Interviewer: The target is an SIS domain-containing protein, with this sequence: MQEAIHQGEAYMERVEDSIRRVSDFNWTNVVLLADGELQGMAAEGAIALTEIAKTQAHAYHLLDVRHGPMVTVDSDTLVIAALSDSGIEHQRNLLRDIKERGATIITFADRAKDIPQEFFDLEITTDRPLDTAVRGIPFIFISQIAALANAERHGINPDQPDGLVAWVKLIEVFYLKVKREVLK

The starting design is a 72-residue minibinder: MSEKEQDELQELLKELAKDIEEFADKYIEYVKEVEKEKDPNKKQDMRIFLYAVYKKFFEKLMMKFMEFMEKQ

Here is the predicted structure of the unmutated complex.
């Protein structure tokens, strides 16, 4: 029991550090990929990045990104993809193609999806089943951490209040409450 | 940002954080109801409703935040 509780808390700290390391480059845009129940939450995440972080951000359905948006993906793009169980072969091929365009890719799922390691740069899993109603919250928080890290690289001091830092702290209130009461 | 504006930001953040905690309590209660539901069609309808409520809340929260920032 103590080891499981400690590992859960340490896991979240390692996840944040991993997000910061993998997004430690001068990316200029974020693409959020999701389907099903998470697509709406991904859209809200993109709006928040655009309005608060002043970061070019767009959300697309996993199956729709090839219908135009793919042309904007390059080595300055950070992709955050929430993977689903349906169509995993298609998702694997999509990640390969996005990686071939030079993007940095973070994947998120309830468990590892057996994706070749060369098709992503960071794999984040909850390692336990979560209803999609709650899974979207840690998914969206990934983008907020990446945006904060990017702002810090451009000289925003996290010890001084600004719009993005304040917003991330507000979202953290929601995330931590859900984590404490649902994700444990 | 002036010292007065920083004090006003902190008061706003306290208000919004309280709104978020109250919303989170309701959100979490509904998530538990979604997890209990066994009919996959009803369960999916409940998730859609939950995402709509989440969207509406955070759009309103964002509007309050941005209105303050525009006054600076």
């Amino acid at each position: 029991m103590q080891e499981a509780i400690h590992q859960g808390e340490a896991y979240m700290e390692r996840v944040e550090d991993s997000i910061r390391r993998v997004s430690d480059f001068n990316w200029t845009n974020v693409v959020l990929l999701a389907d099903g129940e998470l697509q709406g939450m991904a859209a809200e995440g993109a709006i928040a990045l655009t309005e608060i972080a002043k970061t070019q951000a767009h959300a697309y359905h996993l199956l729709d990104v090839r219908h135009g948006p793919m042309v904007t993906v390059d080595s300055d793009t950070l992709v955050i993809a929430a993977l689903s169980d349906s169509g995993i072969e298609h998702q694997r091929n999509l990640l390969r193609d996005i990686k071939e365009r030079g993007a940095t890719i973070i994947t998120f799922a309830d468990r590892a999806k057996d994706i070749p390691q060369e098709f992503f740069d960071l794999e984040i899993t909850t390692d336990r089943p979560l209803d999609t109603a709650v899974r979207g919250i840690p998914f969206i928080f990934i983008s907020q951490i990446a945006a904060l890290a990017n702002a810090e690289r451009h000289g925003i001091n996290p010890d001084q209040p600004d719009g993005l830092v304040a917003w991330v702290k507000l979202i953290e209130v929601f995330y931590l409450k859900v984590k404490r009461e649902v994700l444990k | 940002m002036s010292e007065k504006e920083q004090d006003e930001l902190q008061e706003l953040l306290k208000e919004l954080a309280k709104d978020i905690e109250e919303f989170a309590d309701k959100y979490i209660e509904y998530v538990k109801e979604v997890e209990k539901e066994k009919d996959p069609n009803k369960k999916q309808d409940m998730r859609i409703f939950l995402y709509a409520v989440y969207k509406k809340f955070f759009e309103k929260l964002m509007m309050k935040f941005m209105e303050f920032m525009e006054k600076q």

Where do they meet?

Designer: Two binder helices cover a mostly helical site. The target offers a hydrophobic strip of Trp167, Leu170, Ile171 and Phe174, with Lys177 on one side and acidic Glu37, Glu44, Glu51 and Asp131 nearby. All structures and binding outcomes here are computed, not measured.

Interviewer: The starting design is our incumbent. What do Ile20→Thr and Ile28→Arg do?

Designer: They are predicted to be severely deleterious, leaving no reliable pose. Both isoleucines sit on the first helix, Ile20 against target Leu170, Val173 and Phe174, and Ile28 against a patch including Val178 and Val182. Polar replacements probably suit these surfaces poorly.

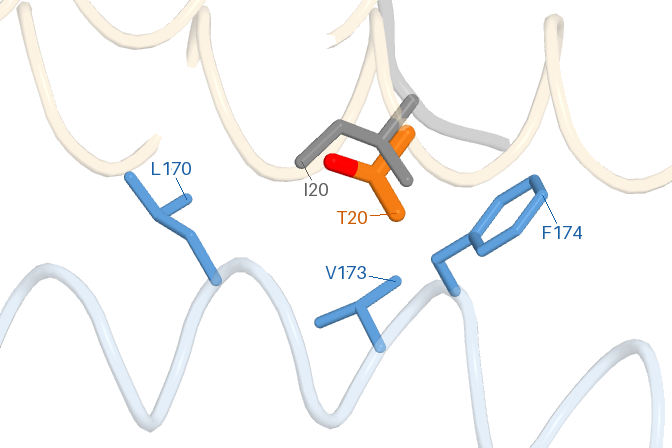
Ile20→Thr overlaid on the earlier pose by Leu170, Val173 and Phe174, with old side chains gray, new ones orange and target residues blue. The close-ups each come from a single predicted structure, whose polar contacts are dashed; a bond that most other predictions lack is treated as absent in the text.

Interviewer: And Lys43→Val with Phe58→Arg, on the second helix?

Designer: The modelled interaction gets much weaker, and placement becomes uncertain. Valine cannot keep Lys43's salt bridge to target Asp131, and arginine puts charge where Phe58 meets the target's hydrophobic Ile171 and Phe174.

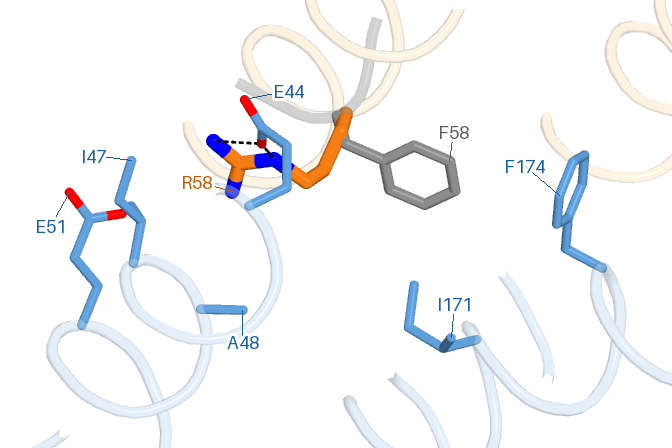
Phe58→Arg near target Glu44, Ile171 and Phe174.

Interviewer: What about Tyr27→His, Glu35→Asp and Phe58→Ile?

Designer: That candidate comes out far behind in the prediction, without a dependable pose. Tyr27 hydrogen-bonds to the target's Ala133 backbone and, like Phe58, touches its Phe174, so shrinking both may loosen the fit. Binder Glu35 is peripheral.

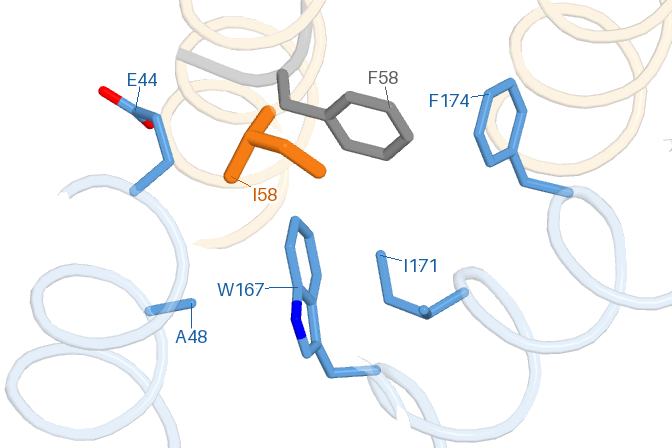
Phe58→Ile overlaid on the earlier pose by target Trp167, Ile171 and Phe174.

Interviewer: Arg47→Trp with Glu59→Ile?

Designer: They are predicted to impair binding badly, and no convincing complex forms. Removing Glu59 should ease repulsion from target Glu44, but losing Arg47's salt bridge to target Asp131 and hydrogen bond to Thr132 may outweigh that.

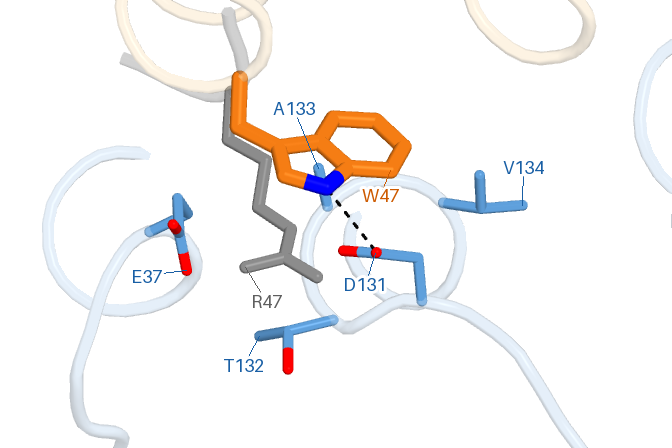
Arg47→Trp near target Glu37, Asp131 and Thr132.

Interviewer: How do Ala17→Glu and Tyr27→Trp fare?

Designer: They are predicted to be beneficial, and both enter the incumbent. Glu17 rests against target Val173, which alanine only grazed. Trp27 gives up the backbone hydrogen bond but stays on target Phe174, while binder Arg47 and Met69 gain contact with target Ala133 and Gly163. Better packing may explain it, though neither substitution can be credited alone.

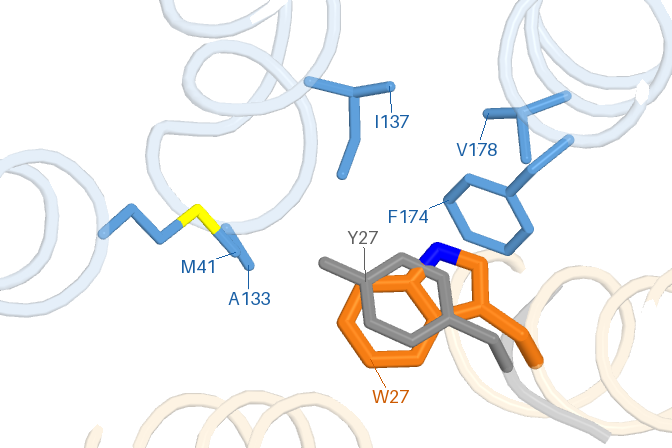
Tyr27→Trp among target Ala133, Ile137, Phe174 and Val178.

Interviewer: Next, Tyr51→Gln, Phe58→Leu and Leu61→Ser?

Designer: The modelled interaction weakens sharply. Gln51 loses tyrosine's packing and backbone hydrogen bond at target Gly40, and Leu58 keeps target Ile171 but loses Phe174. Ser61 hydrogen-bonds to target Trp167, apparently little compensation for the lost hydrophobic cover.

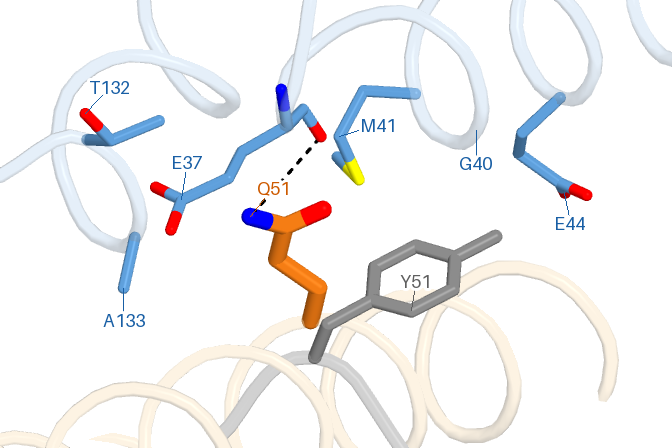
Tyr51→Gln near target Glu37, Gly40 and Met41.

Interviewer: Lys43→Asn and Met62→Tyr?

Designer: This pair comes out behind in the prediction. Position 43, now marginal, loses touch with the target. Tyr62 trades target Ala48 for Glu51, and binder Met66 leaves target Ile52, suggesting that the rigid ring fits less well than flexible methionine.

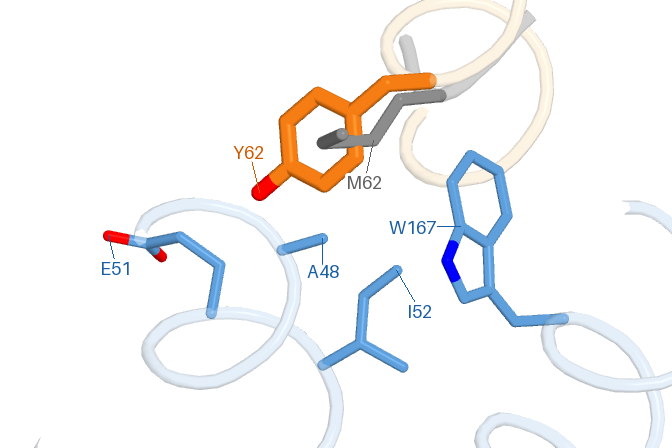
Tyr62 replacing methionine beside target Ala48, Glu51, Ile52 and Trp167.

Interviewer: What happens with Val34→Met, Leu61→Lys and Phe65→Ala?

Designer: They are predicted to be strongly deleterious. Met34 reaches target Asp131, but Lys61 only brushes target Trp167. Alanine loses all of Phe65's packing against target Ile52, Gly163, Ala166, Trp167 and Leu170, probably leaving that hydrophobic patch uncovered.

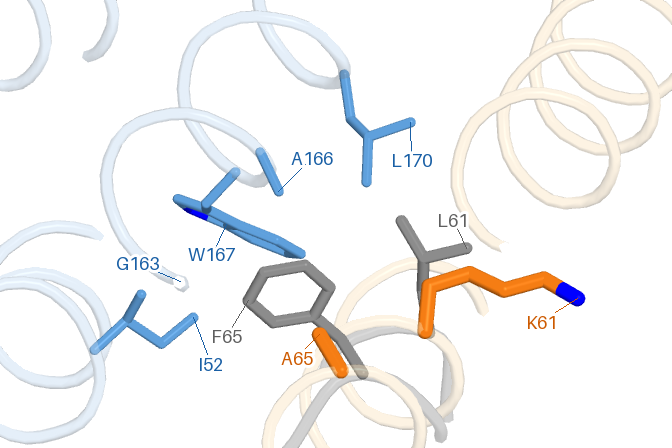
Phe65→Ala and Leu61→Lys near target Ile52, Trp167 and Leu170.

Interviewer: And Leu9→Asn with Asp25→Glu?

Designer: The modelled interaction gets weaker. Asn9 loses a faint contact with target Pro161, while Glu25 keeps the salt bridge to target Lys177 and adds packing. Those changes explain little, though contacts elsewhere disappear, including binder Gln44's hydrogen bond to target Glu37.

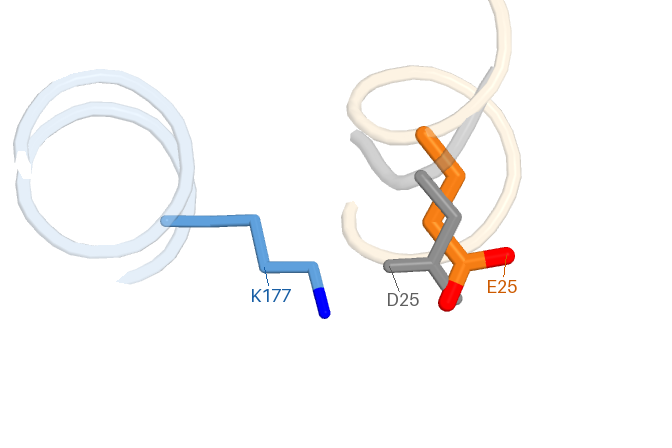
Asp25→Glu beside target Lys177.

Interviewer: Ala24→Gln and Phe65→Gln?

Designer: The candidate falls far behind in the prediction, with no trustworthy pose. Ala24 sits against target Phe174 and Lys177, where glutamine may lack room, and Gln65 would bring a polar amide to the hydrophobic patch around target Trp167.

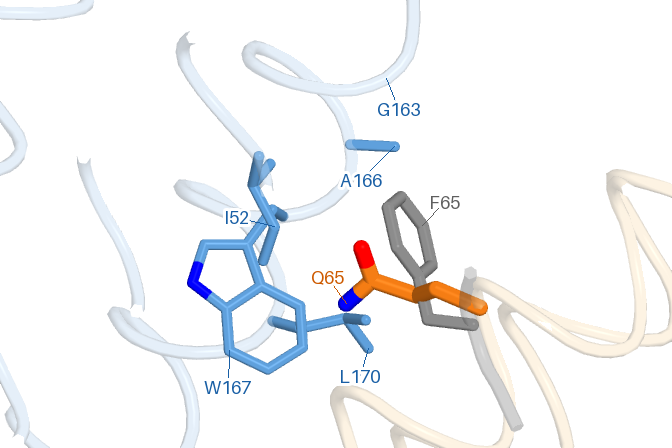
Phe65→Gln overlaid on the earlier pose by target Ile52, Trp167 and Leu170.

Interviewer: What of Ile20→Leu, Leu61→Ile and Phe65→Trp?

Designer: Together they are predicted to impair binding greatly. Leu20 loses target Val173, Ile61 keeps target Trp167, and Trp65, despite its size, loses target Ile52 and Leu170. All remain hydrophobic, so shape seems to matter too.

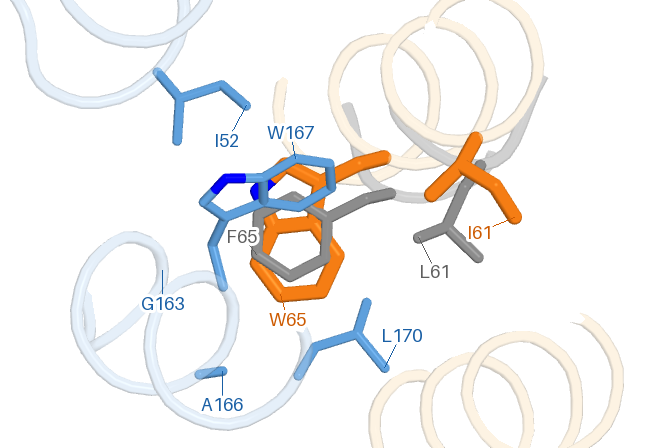
Phe65→Trp and Leu61→Ile near target Ala166, Trp167 and Leu170.

Interviewer: Val31→Ile with Tyr51→Arg?

Designer: They are predicted to be neutral, so the incumbent stays. Ile31 keeps target Val134 but loses Val182. Arg51 exchanges tyrosine's contacts with target Gly40 and Met41 for a salt bridge to Glu37, plausibly an even trade.

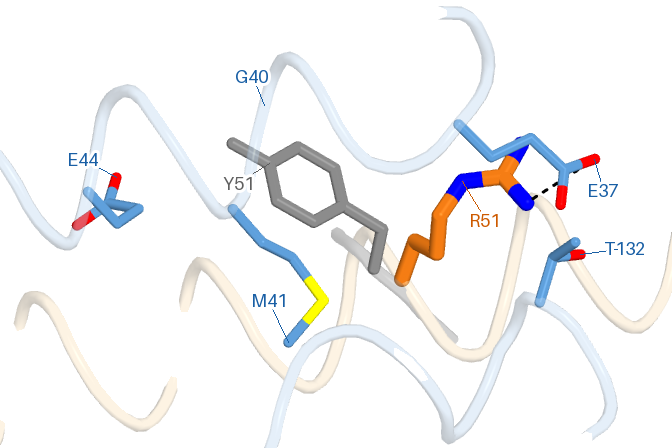
Tyr51→Arg near target Glu37, Gly40 and Met41.

Interviewer: How about Phe23→Tyr, Asp25→Gln and Ile28→Gln?

Designer: The modelled interaction becomes far weaker, and the pose is unresolved. Tyr23 adds a hydroxyl near target Phe174, Gln25 cannot form the salt bridge to target Lys177, and Gln28 is polar where isoleucine covered target Val178. Any could contribute.

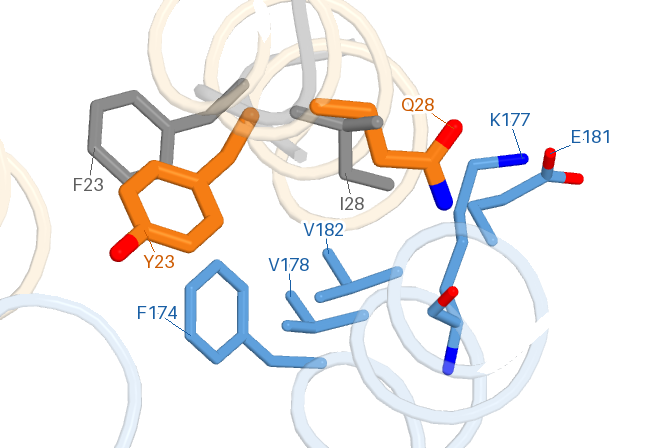
Ile28→Gln and Phe23→Tyr overlaid on the earlier pose by target Phe174, Lys177 and Val178.

Interviewer: Tyr51→Ile, Met62→Arg and Phe65→Leu?

Designer: These are predicted to improve binding greatly, and all three join the incumbent. Ile51 loses the backbone hydrogen bond but lies against target Glu37, Gly40, Met41 and Ala133. Arg62 keeps methionine's packing with target Ala48, Ile52 and Trp167 and adds salt bridges to Glu44 and Glu51: its long stem suits the hydrophobic surface, its charged tip the acids. Leu65 touches less than phenylalanine but retains target Ala166 and Trp167. The new bridges are a plausible reason, though the gain belongs to the trio.

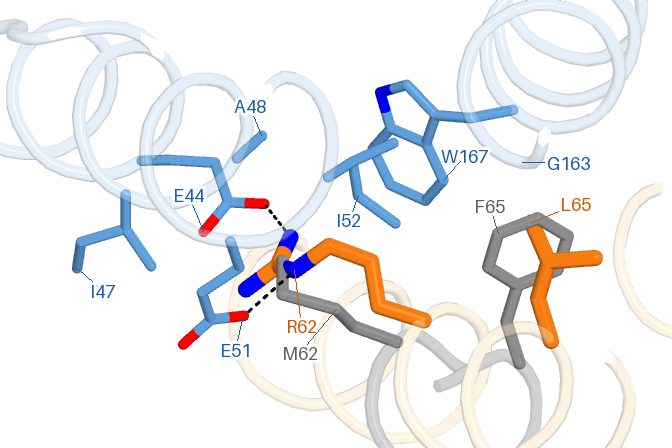
Met62→Arg and Phe65→Leu among target Glu44, Glu51, Ile52 and Trp167.

Interviewer: What does Ile20→Thr do alongside Phe58→Leu?

Designer: The pair is predicted to be highly deleterious. Thr20 loses target Leu170, and Leu58 loses target Ile171 and Phe174, touching Glu44 and Trp167 instead. Both smaller side chains seem to underfill the hydrophobic center.

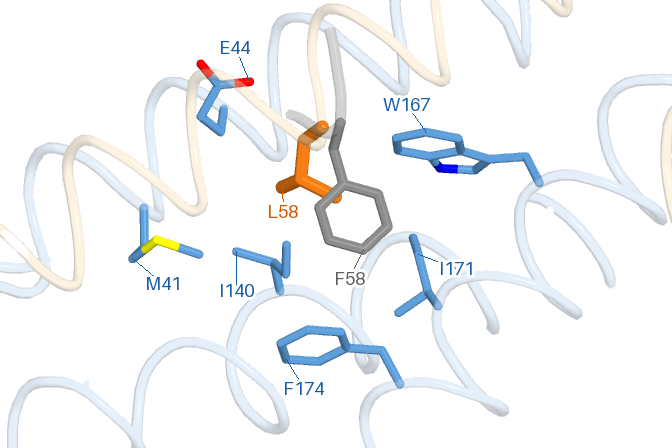
Phe58→Leu near target Glu44, Trp167, Ile171 and Phe174.

Interviewer: Asp25→Glu with Tyr54→Phe?

Designer: This comes out far behind in the prediction. Glu25 loses the salt bridge to target Lys177. Phe54 keeps target Met41, Ile140 and Phe174 but swaps Glu44 for Ile137, and binder Arg47 loses its bridge to target Glu37. Small changes may be unsettling the charged contacts.

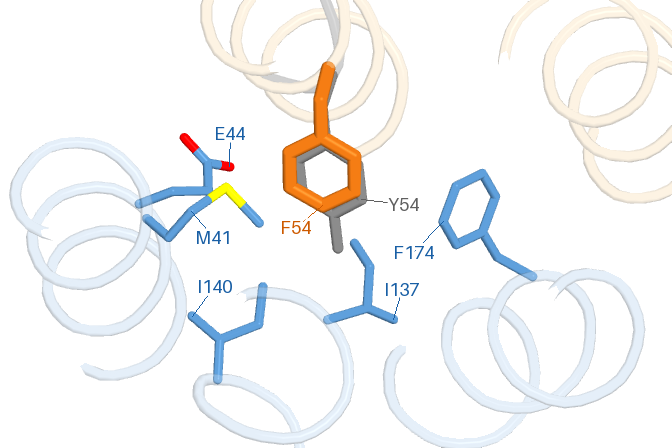
Tyr54→Phe among target Met41, Glu44, Ile137 and Phe174.

Interviewer: And Lys55→His, Arg62→Asp and Leu65→Arg?

Designer: They are predicted to impair binding severely, with no credible placement. Lys55 lies against target Glu44, which histidine may not reach. Asp62 would face the acids that arginine paired with, and Arg65 would bring charge against target Ala166 and Trp167.

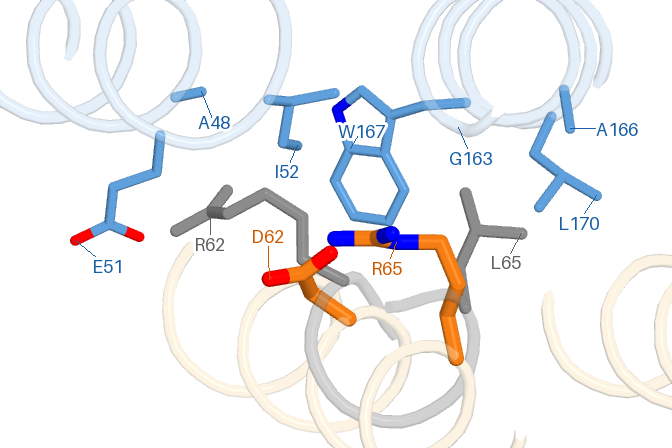
Arg62→Asp and Leu65→Arg near target Glu51, Ile52 and Trp167.

Interviewer: Which design is best overall?

Designer: The one carrying Ala17→Glu, Tyr27→Trp, Tyr51→Ile, Met62→Arg and Phe65→Leu. It has a confidently modelled interface and is predicted to bind far better than the start. Its sequence is: MSEKEQDELQELLKELEKDIEEFADKWIEYVKEVEKEKDPNKKQDMRIFLIAVYKKFFEKLRMKLMEFMEKQ

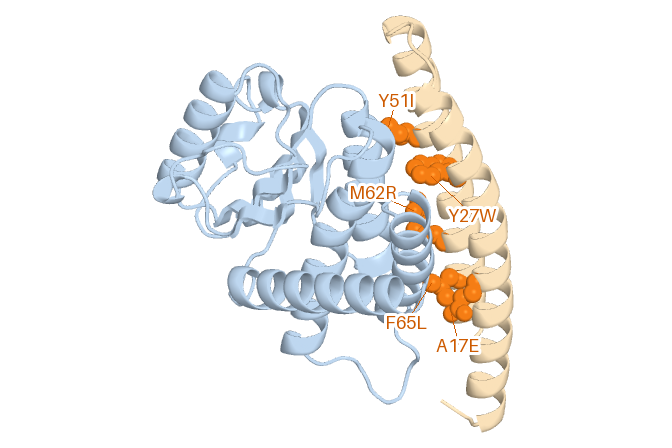
The final complex, with the target pale blue, the binder pale orange and side chains that differ from the start as orange spheres.

Interviewer: So what does this target want?

Designer: The predictions favor well-fitted hydrophobic side chains along the target's strip from Trp167 to Val178: binder Ile20, Phe23, Trp27, Ile28, Phe58, Leu61 and Leu65, with a small Ala24. Binder Ile51 and Tyr54 cover target Met41. Around that core, they favor complementary charges: binder Arg47 for target Glu37 and Asp131, Arg62 for target Glu44 and Glu51, and Glu21 and Asp25 for target Lys177.

They disfavor candidates that replace Phe58, put polar groups at binder positions 20, 28, 61 or 65, or place an acid at 62. Extra bulk is no guarantee, and even conservative substitutions can accompany large predicted losses. Because the substitutions always come in groups, each single-position preference remains an inference.